Side-chain swaps in a nanobody designed against a kinesin light chain

The target is a kinesin light chain from Emiliania huxleyi, possibly a single domain of it: MQKHGHPDIATALNNLADTCYLQGALEEAERLQRELWSFQRERLGDGHPQTLKVMGILLPVTLTAQGRFAEAMGLCSEAGSQMDEHLGEMHPHTIAAAALREVLAAHALYSAPPPI

The starting nanobody is: QVQLVESGGGSVQAGGSLRLSCAASGNTSKLSSVGWFRQAPGKEREGVAALNTKDGRTYYADSVKGRFTVSLDNAKNTVYLQMNSLKPEDTALYYCAAGNFFFRGFVLRPYLYAYWGQGTQVTVSA

Predicted starting complex, target first:
């Protein structure tokens, strides 16, 4: 374990994940975002704005691109609840996560399998 | 509830310019993002440019940076894509899309948009 995990590592992981996402390398983007989430959680804690951004926005966006809507919704909703509590409803991350939940809900409505 | 209609497509020689328009109608008050996408034959639809309707921030695909400009005319509920220095590889069907999610460059993915136009063809000859 390096001393406190250097902030440049988080920036590098985030920038590489964004690049992979934009290039369509979604599995690699997801891998990097999970590594970033673990790194931020250890460095800053579960409730920190930067940790919640990865959990509730970045990773769910990538999962949504992969068609994994239920998993994306679970993470986005869990992080969104923590954002409401710790960051408040006017925080940019809170607003973004709420908007993403609306996108995910729309996909569930149109993509839901028949009940029986 | 929101209808999008693209116009301004056509044929042009390489090096030329075109301006696409996307007229929005209906209940647009909740929209926070407008994006331009394109799909060439045999390729997946790809994001070209996006604009945050609340603060005017823009993002561009690397392949079009410096050549394309997205802008919004709020009075006309119309989004424009100015395309300069066109290349044959810009040939595609161009779509306007709108939604309520905007977060950095992540708005360059089609699945984030709820509303879509029918597309306008752009053809660039060598």
């Amino acid at each position: 374990m390096q001393k406190h995990g250097h902030p440049d590592i988080a920036t590098a992981l985030n920038n590489l994940a964004d690049t992979c996402y934009l290039q369509g390398a979604l599995e690699e983007a997801e891998r990097l975002q999970r590594e970033l989430w673990s790194f931020q959680r250890e460095r800053l804690g579960d409730g920190h704005p930067q940790t919640l951004k990865v959990m509730g926005i970045l990773l769910p966006v990538t999962l949504t691109a992969q068609g994994r809507f239920a998993e994306a919704m679970g993470l986005c909703s869990e992080a969104g609840s923590q954002m409401d509590e710790h960051l408040g409803e006017m925080h940019p991350h809170t607003i973004a996560a709420a908007a993403l939940r609306e996108v995910l809900a729309a996909h569930a409505l149109y993509s839901a399998p028949p009940p029986i | 509830q929101v209808q999008l209609v693209e116009s301004g497509g056509g044929s042009v020689q390489a090096g030329g310019s075109l301006r696409l328009s996307c007229a929005a109608s209906g209940n647009t008050s909740k929209l926070s993002s407008v994006g331009w996408f394109r799909q060439a034959p045999g390729k997946e639809r790809e994001g070209v440019a996006a604009l945050n309707t609340k603060d005017g921030r823009t993002y561009y695909a690397d392949s079009v940076k410096g050549r394309f400009t997205v802008s919004l005319d709020n009075a006309k509920n119309t989004v424009y894509l100015q395309m300069n220095s066109l290349k044959p590889e810009d040939t595609a069907l161009y779509y306007c899309a709108a939604g309520n999610f905007f977060f950095r460059g992540f708005v360059l993915r089609p699945y984030l948009y709820a509303y879509w136009g029918q597309g306008t063809q752009v053809t660039v000859s060598a």

The site is largely helical. The binder's CDR3 loop covers a mostly nonpolar surface that includes target Y21, V61, A65 and L100, with polar contacts at target D18, E102 and H107. Residues are numbered sequentially along each chain, not by an antibody scheme. Every structure and binding outcome described here is computed, not measured.

1. K30S+R104Y+F106W replaces the binder's salt-bridge partners for target E102 and D18, along with a ring lying against target Y21, L58 and V61. The variant ranks lower than the start. No reliable pose emerges; losing the charge pairs may matter, but the swaps cannot be judged separately.

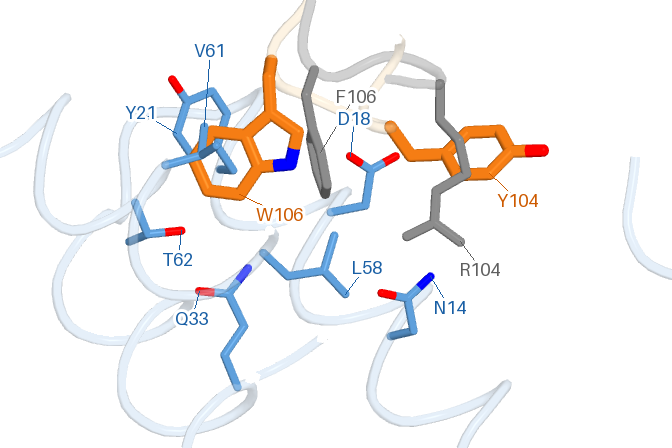
F106W and R104Y near target N14, D18, Y21 and L58, with old side chains gray, new ones orange and target residues blue. In every panel, a dashed line is a polar contact in that particular model; some don't hold up in repeat predictions, and the text doesn't count them.

2. F101L alters a CDR3 ring resting on target V61, A96, A99 and L100. The predicted effect is negative. The complex is not confidently placed, and leucine may be too small to cover this hydrophobic patch.

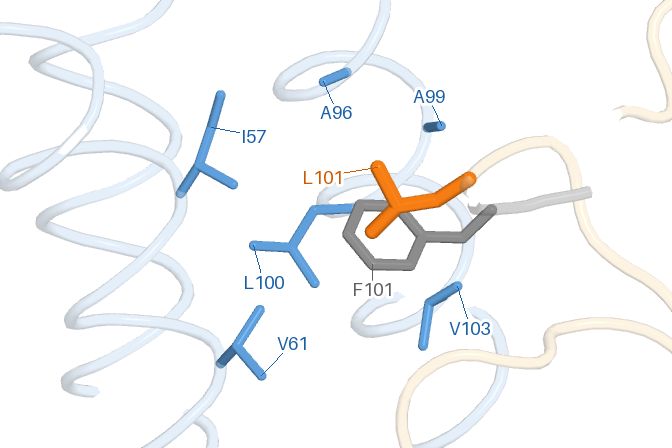
F101L beside target V61, A96, A99 and L100.

3. R109N shortens a CDR3 arginine that leans on target Y21 and hydrogen-bonds to its backbone. The calculation favors the variant, which becomes the working design. N109 sits against target A65, and binder Y111 now reaches target F69, suggesting that a compact residue lets the loop settle better.

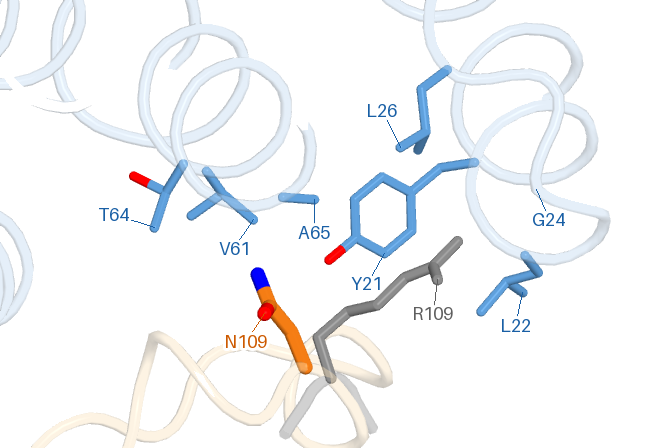
R109N with target Y21, T64 and A65.

4. R104I removes a CDR3 charge that pairs with target D18 but also lies near the positive target K53. It is predicted to bind worse. No dependable pose results; the salt bridge plausibly outweighs the repulsion.

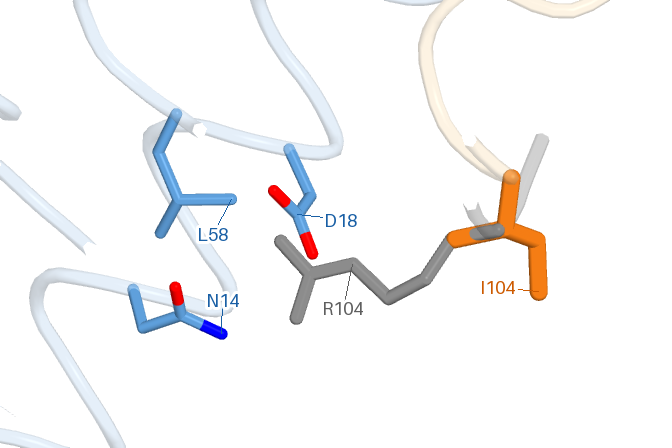
R104I laid onto the earlier pose, near target N14, D18 and L58.

5. Y111N exchanges a CDR3 ring that contacts target T64, A65 and F69. This variant comes out ahead in the prediction and is carried forward. N111 keeps the main-chain hydrogen bond to target H107 and adds a bond to the backbone of target T64, while binder K30 regains its salt bridge. A short amide seems well matched to this exposed backbone.

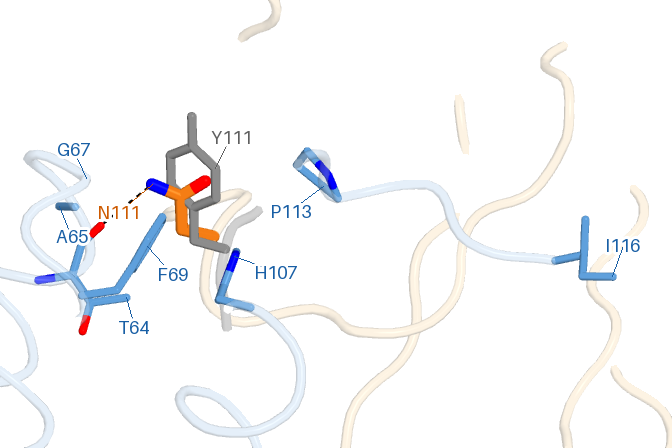
Y111N among target T64, A65, F69 and H107.

6. L112W enlarges a CDR3 residue that only grazes target T64, L100 and V103. It ranks far lower. The binder has no trustworthy placement, perhaps because there is too little room for an indole.

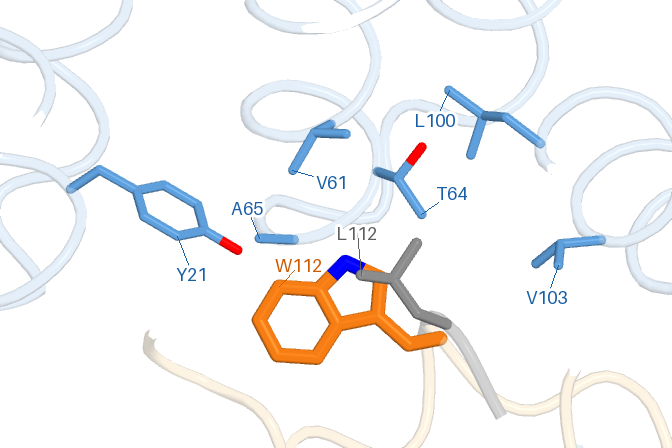
L112W near target T64, L100 and V103.

7. N109R restores arginine where asparagine now hydrogen-bonds to target Y21 and touches target A65. The calculation strongly disfavors the reversal. Its contacts are uncertain, but the result agrees with the preference for a shorter residue in variant 3.

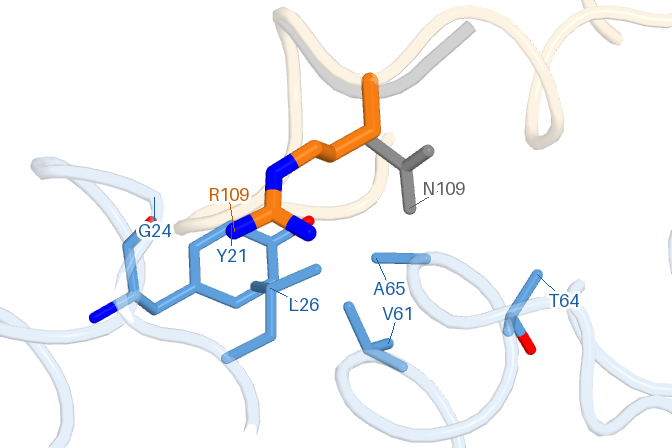
N109R laid onto the earlier pose, with target Y21 and A65.

8. L112I moves the branch point of the side chain skimming target T64, L100 and V103. The variant comes out behind in the prediction. I112 still brushes target T64 and V103, but binder N109 loses its hydrogen bond to target Y21, so branching near the backbone may disturb the loop.

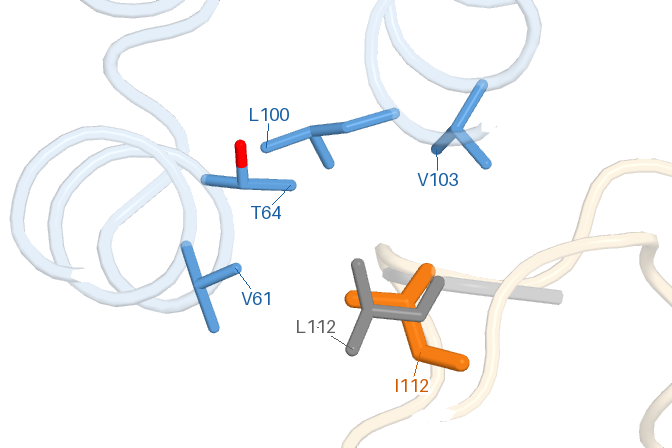
L112I beside target T64, L100 and V103.

9. K30D reverses the CDR1 charge paired with target E102. Predicted binding is worse. D30 finds no stable partner and the pose shifts; despite some new contacts elsewhere, binder F106 leaves target L58 and V61. Repulsion between the carboxylates is a likely cause.

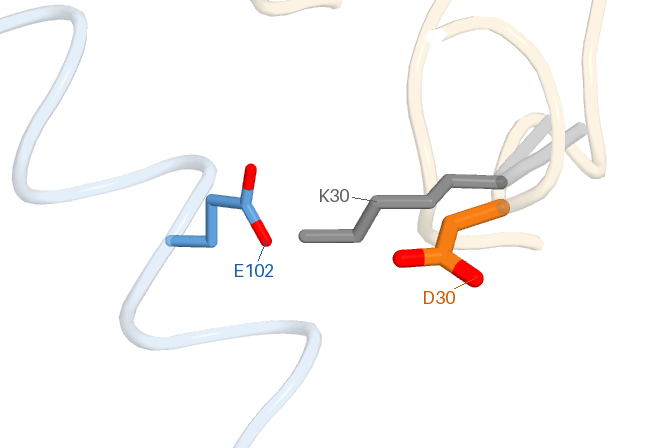
K30D and target E102.

10. R104Y+N111Q changes the binder's partner for target D18 and lengthens the amide bonded to the backbone of target T64. The predicted effect is strongly negative. With no credible pose, either the lost charge or the altered reach could be responsible.

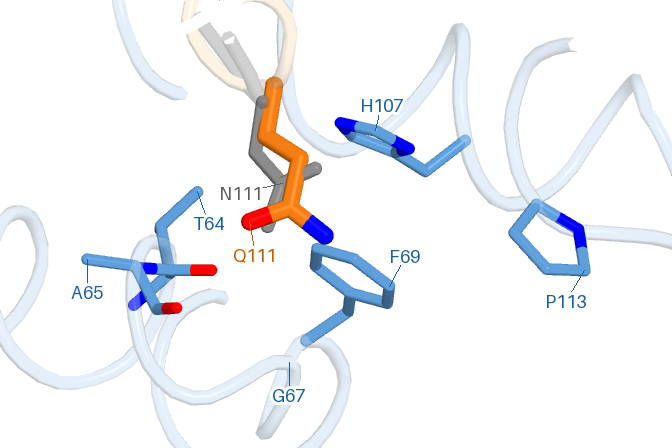
N111Q near target T64, F69 and H107.

11. N100Y+N111D replaces two CDR3 amides, hydrogen-bonded to target E102 and the backbone of target T64 respectively. The pair ranks far below the working design. The geometry is unresolved, though aspartate cannot donate a hydrogen bond to a carbonyl, and tyrosine may be too bulky.

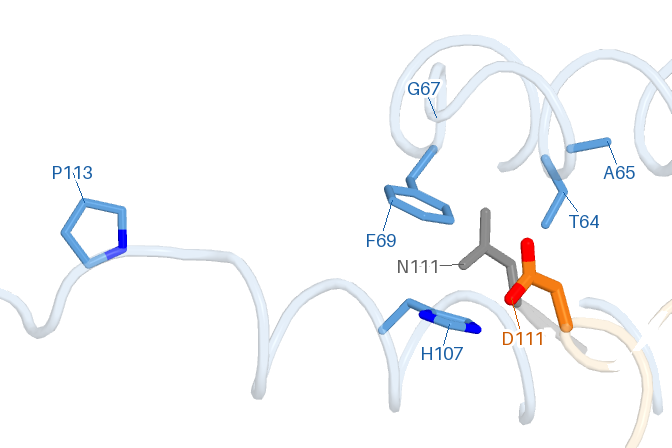
N111D near target T64, A65 and H107.

12. N109M puts a flexible, nonpolar chain in place of the amide touching target Y21 and A65. It is predicted to bind much worse. No clear pose forms, and the extra length or lost polarity may be to blame.

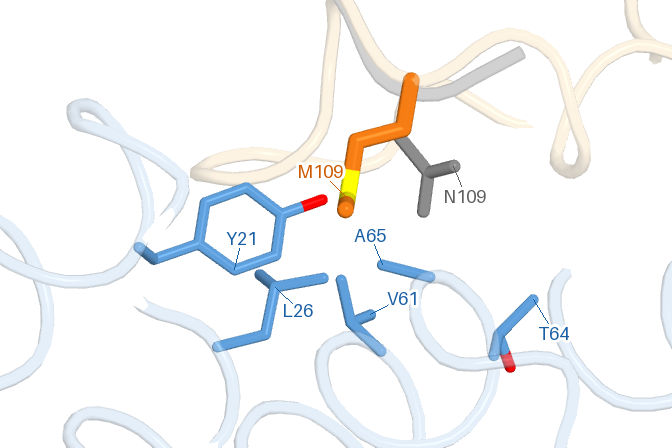
N109M laid onto the earlier pose, with target Y21, L26 and A65.

13. S33T+F101L+F106Y alters a CDR1 serine without steady contacts and two rings that both touch target V61. The combination falls far behind in the prediction. T33 stays unengaged, L101 loses target V61, and Y106 gives up target L58 while hydrogen-bonding to target D18. The binder's K30 salt bridge also disappears. Variant 2 makes F101L a plausible contributor.

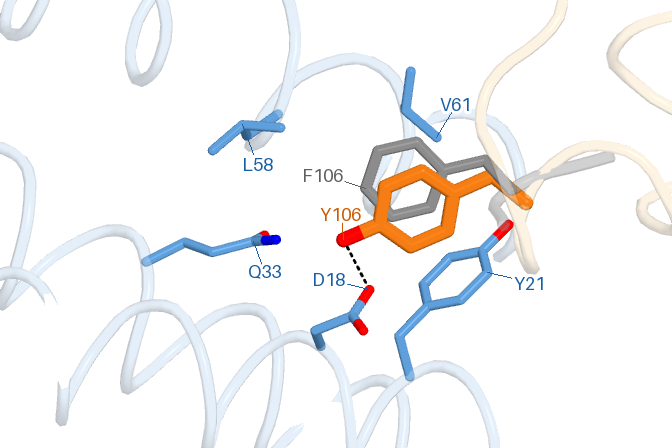
F106Y with target D18, Y21, L58 and V61.

14. N109Y introduces a ring at the amide contacting target Y21 and A65. It is heavily disfavored by the calculation. Although no pose can be trusted, arginine, methionine and tyrosine all trail asparagine here, which points to limited space.

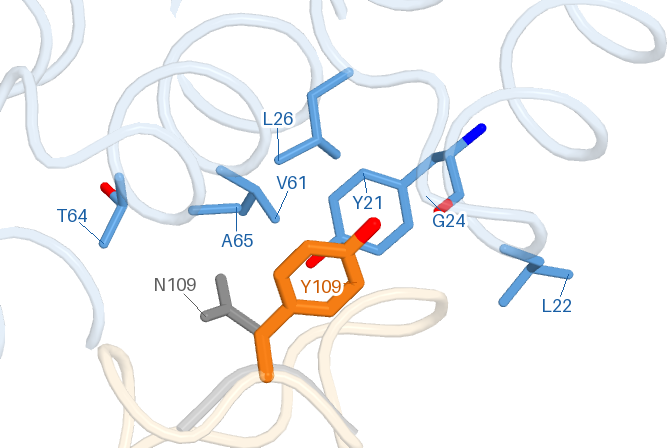
N109Y laid onto the earlier pose, near target Y21, L26 and A65.

15. G99V+F106Y+Y113W changes two CDR3 residues lacking steady contacts and the ring on target Y21, L58 and V61. The variant ranks higher and becomes the working design. In a shifted pose, V99 grazes target V103, Y106 meets target G24 and L26, and W113 makes a backbone hydrogen bond to target H107. Binder F103 moves from target I57 and L58 to V61 and L100, and binder framework residue R45 reaches target P113. The gain may come from this reseating, which no single swap can claim.

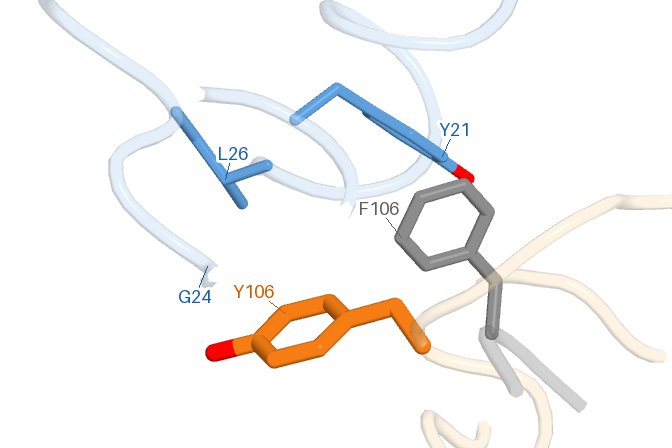
F106Y with the old binder laid onto the new pose, near target Y21, G24 and L26.

16. F103L+N111Q alters the CDR3 ring on target V61, L100 and V103 and the amide now bonded to the backbone of target A65. Predicted binding is far worse. L103 touches target I57 and V61, while Q111 loses the bond to A65. Both variants containing glutamine here fare poorly, hinting that it is too long, though neither isolates it.

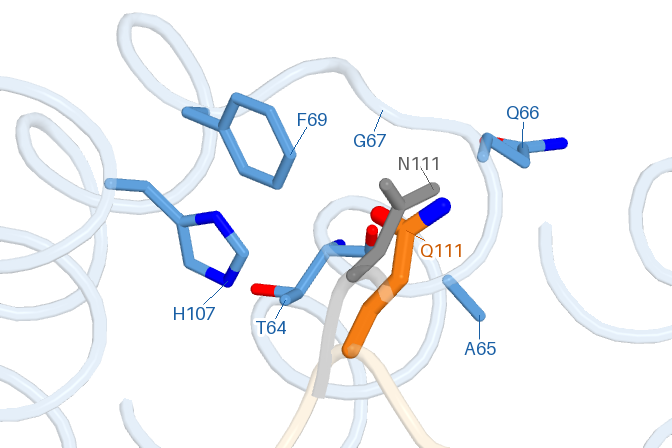
N111Q among target A65, F69 and H107.

17. K30R offers a different cation in place of the lysine paired with target E102. The ranking is essentially unchanged, and the working design keeps lysine. The salt bridge persists, so charge appears to matter more than shape here.

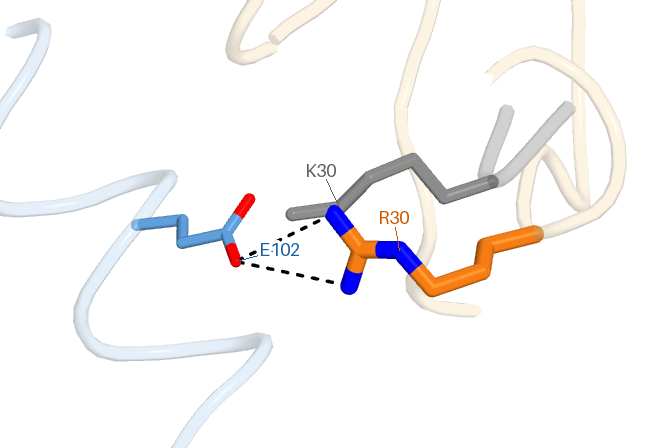
K30R and target E102.

18. S32R+G105S changes a CDR1 serine with no lasting contact and a CDR3 glycine that lightly touches target Y21 and L22. The predicted effect is positive, and both swaps are kept. R32 finds no steady partner, but binder S105, F103 and Y106 all press against target Y21. Binder F103 also trades target L100 for L58, and binder F101 leaves target A96. Closer packing around target Y21 may explain the gain; the contacts reveal no role for R32.

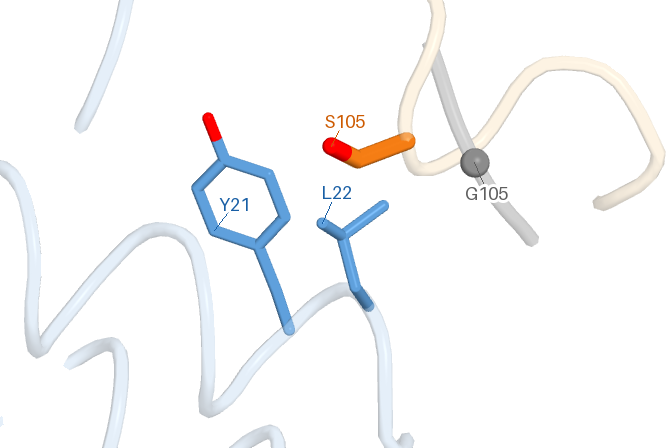
G105S beside target Y21 and L22.

The best design carries S32R+G99V+G105S+F106Y+R109N+Y111N+Y113W, ranks far higher than the start and has a confidently predicted interface. Its sequence is: QVQLVESGGGSVQAGGSLRLSCAASGNTSKLRSVGWFRQAPGKEREGVAALNTKDGRTYYADSVKGRFTVSLDNAKNTVYLQMNSLKPEDTALYYCAAVNFFFRSYVLNPNLWAYWGQGTQVTVSA

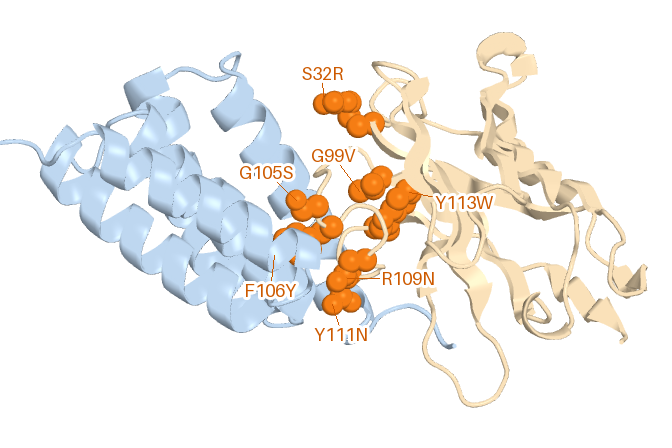
The whole final complex, with the target pale blue, the binder pale orange and side chains that differ from the start as orange spheres.

Against this target, the predictions favor an aromatic CDR3 surface supported by short amides. Binder F101 covers target V61, A99 and L100, and binder F103 covers target Y21, L58 and V61. Binder Y106, favored only in combination, joins S105 against target Y21 and hydrogen-bonds to target T62. Asparagine suits binder positions 109 and 111, which bond to the target backbone at T64 and A65, while binder N100 engages target E102. Leucine is preferred to isoleucine or tryptophan at binder position 112. The predictions also favor keeping positive charges at binder positions 30 and 104, although their salt bridges are not among the final design's contacts. They disfavor longer side chains at binder position 109, leucine at 101 and a negative charge facing target E102.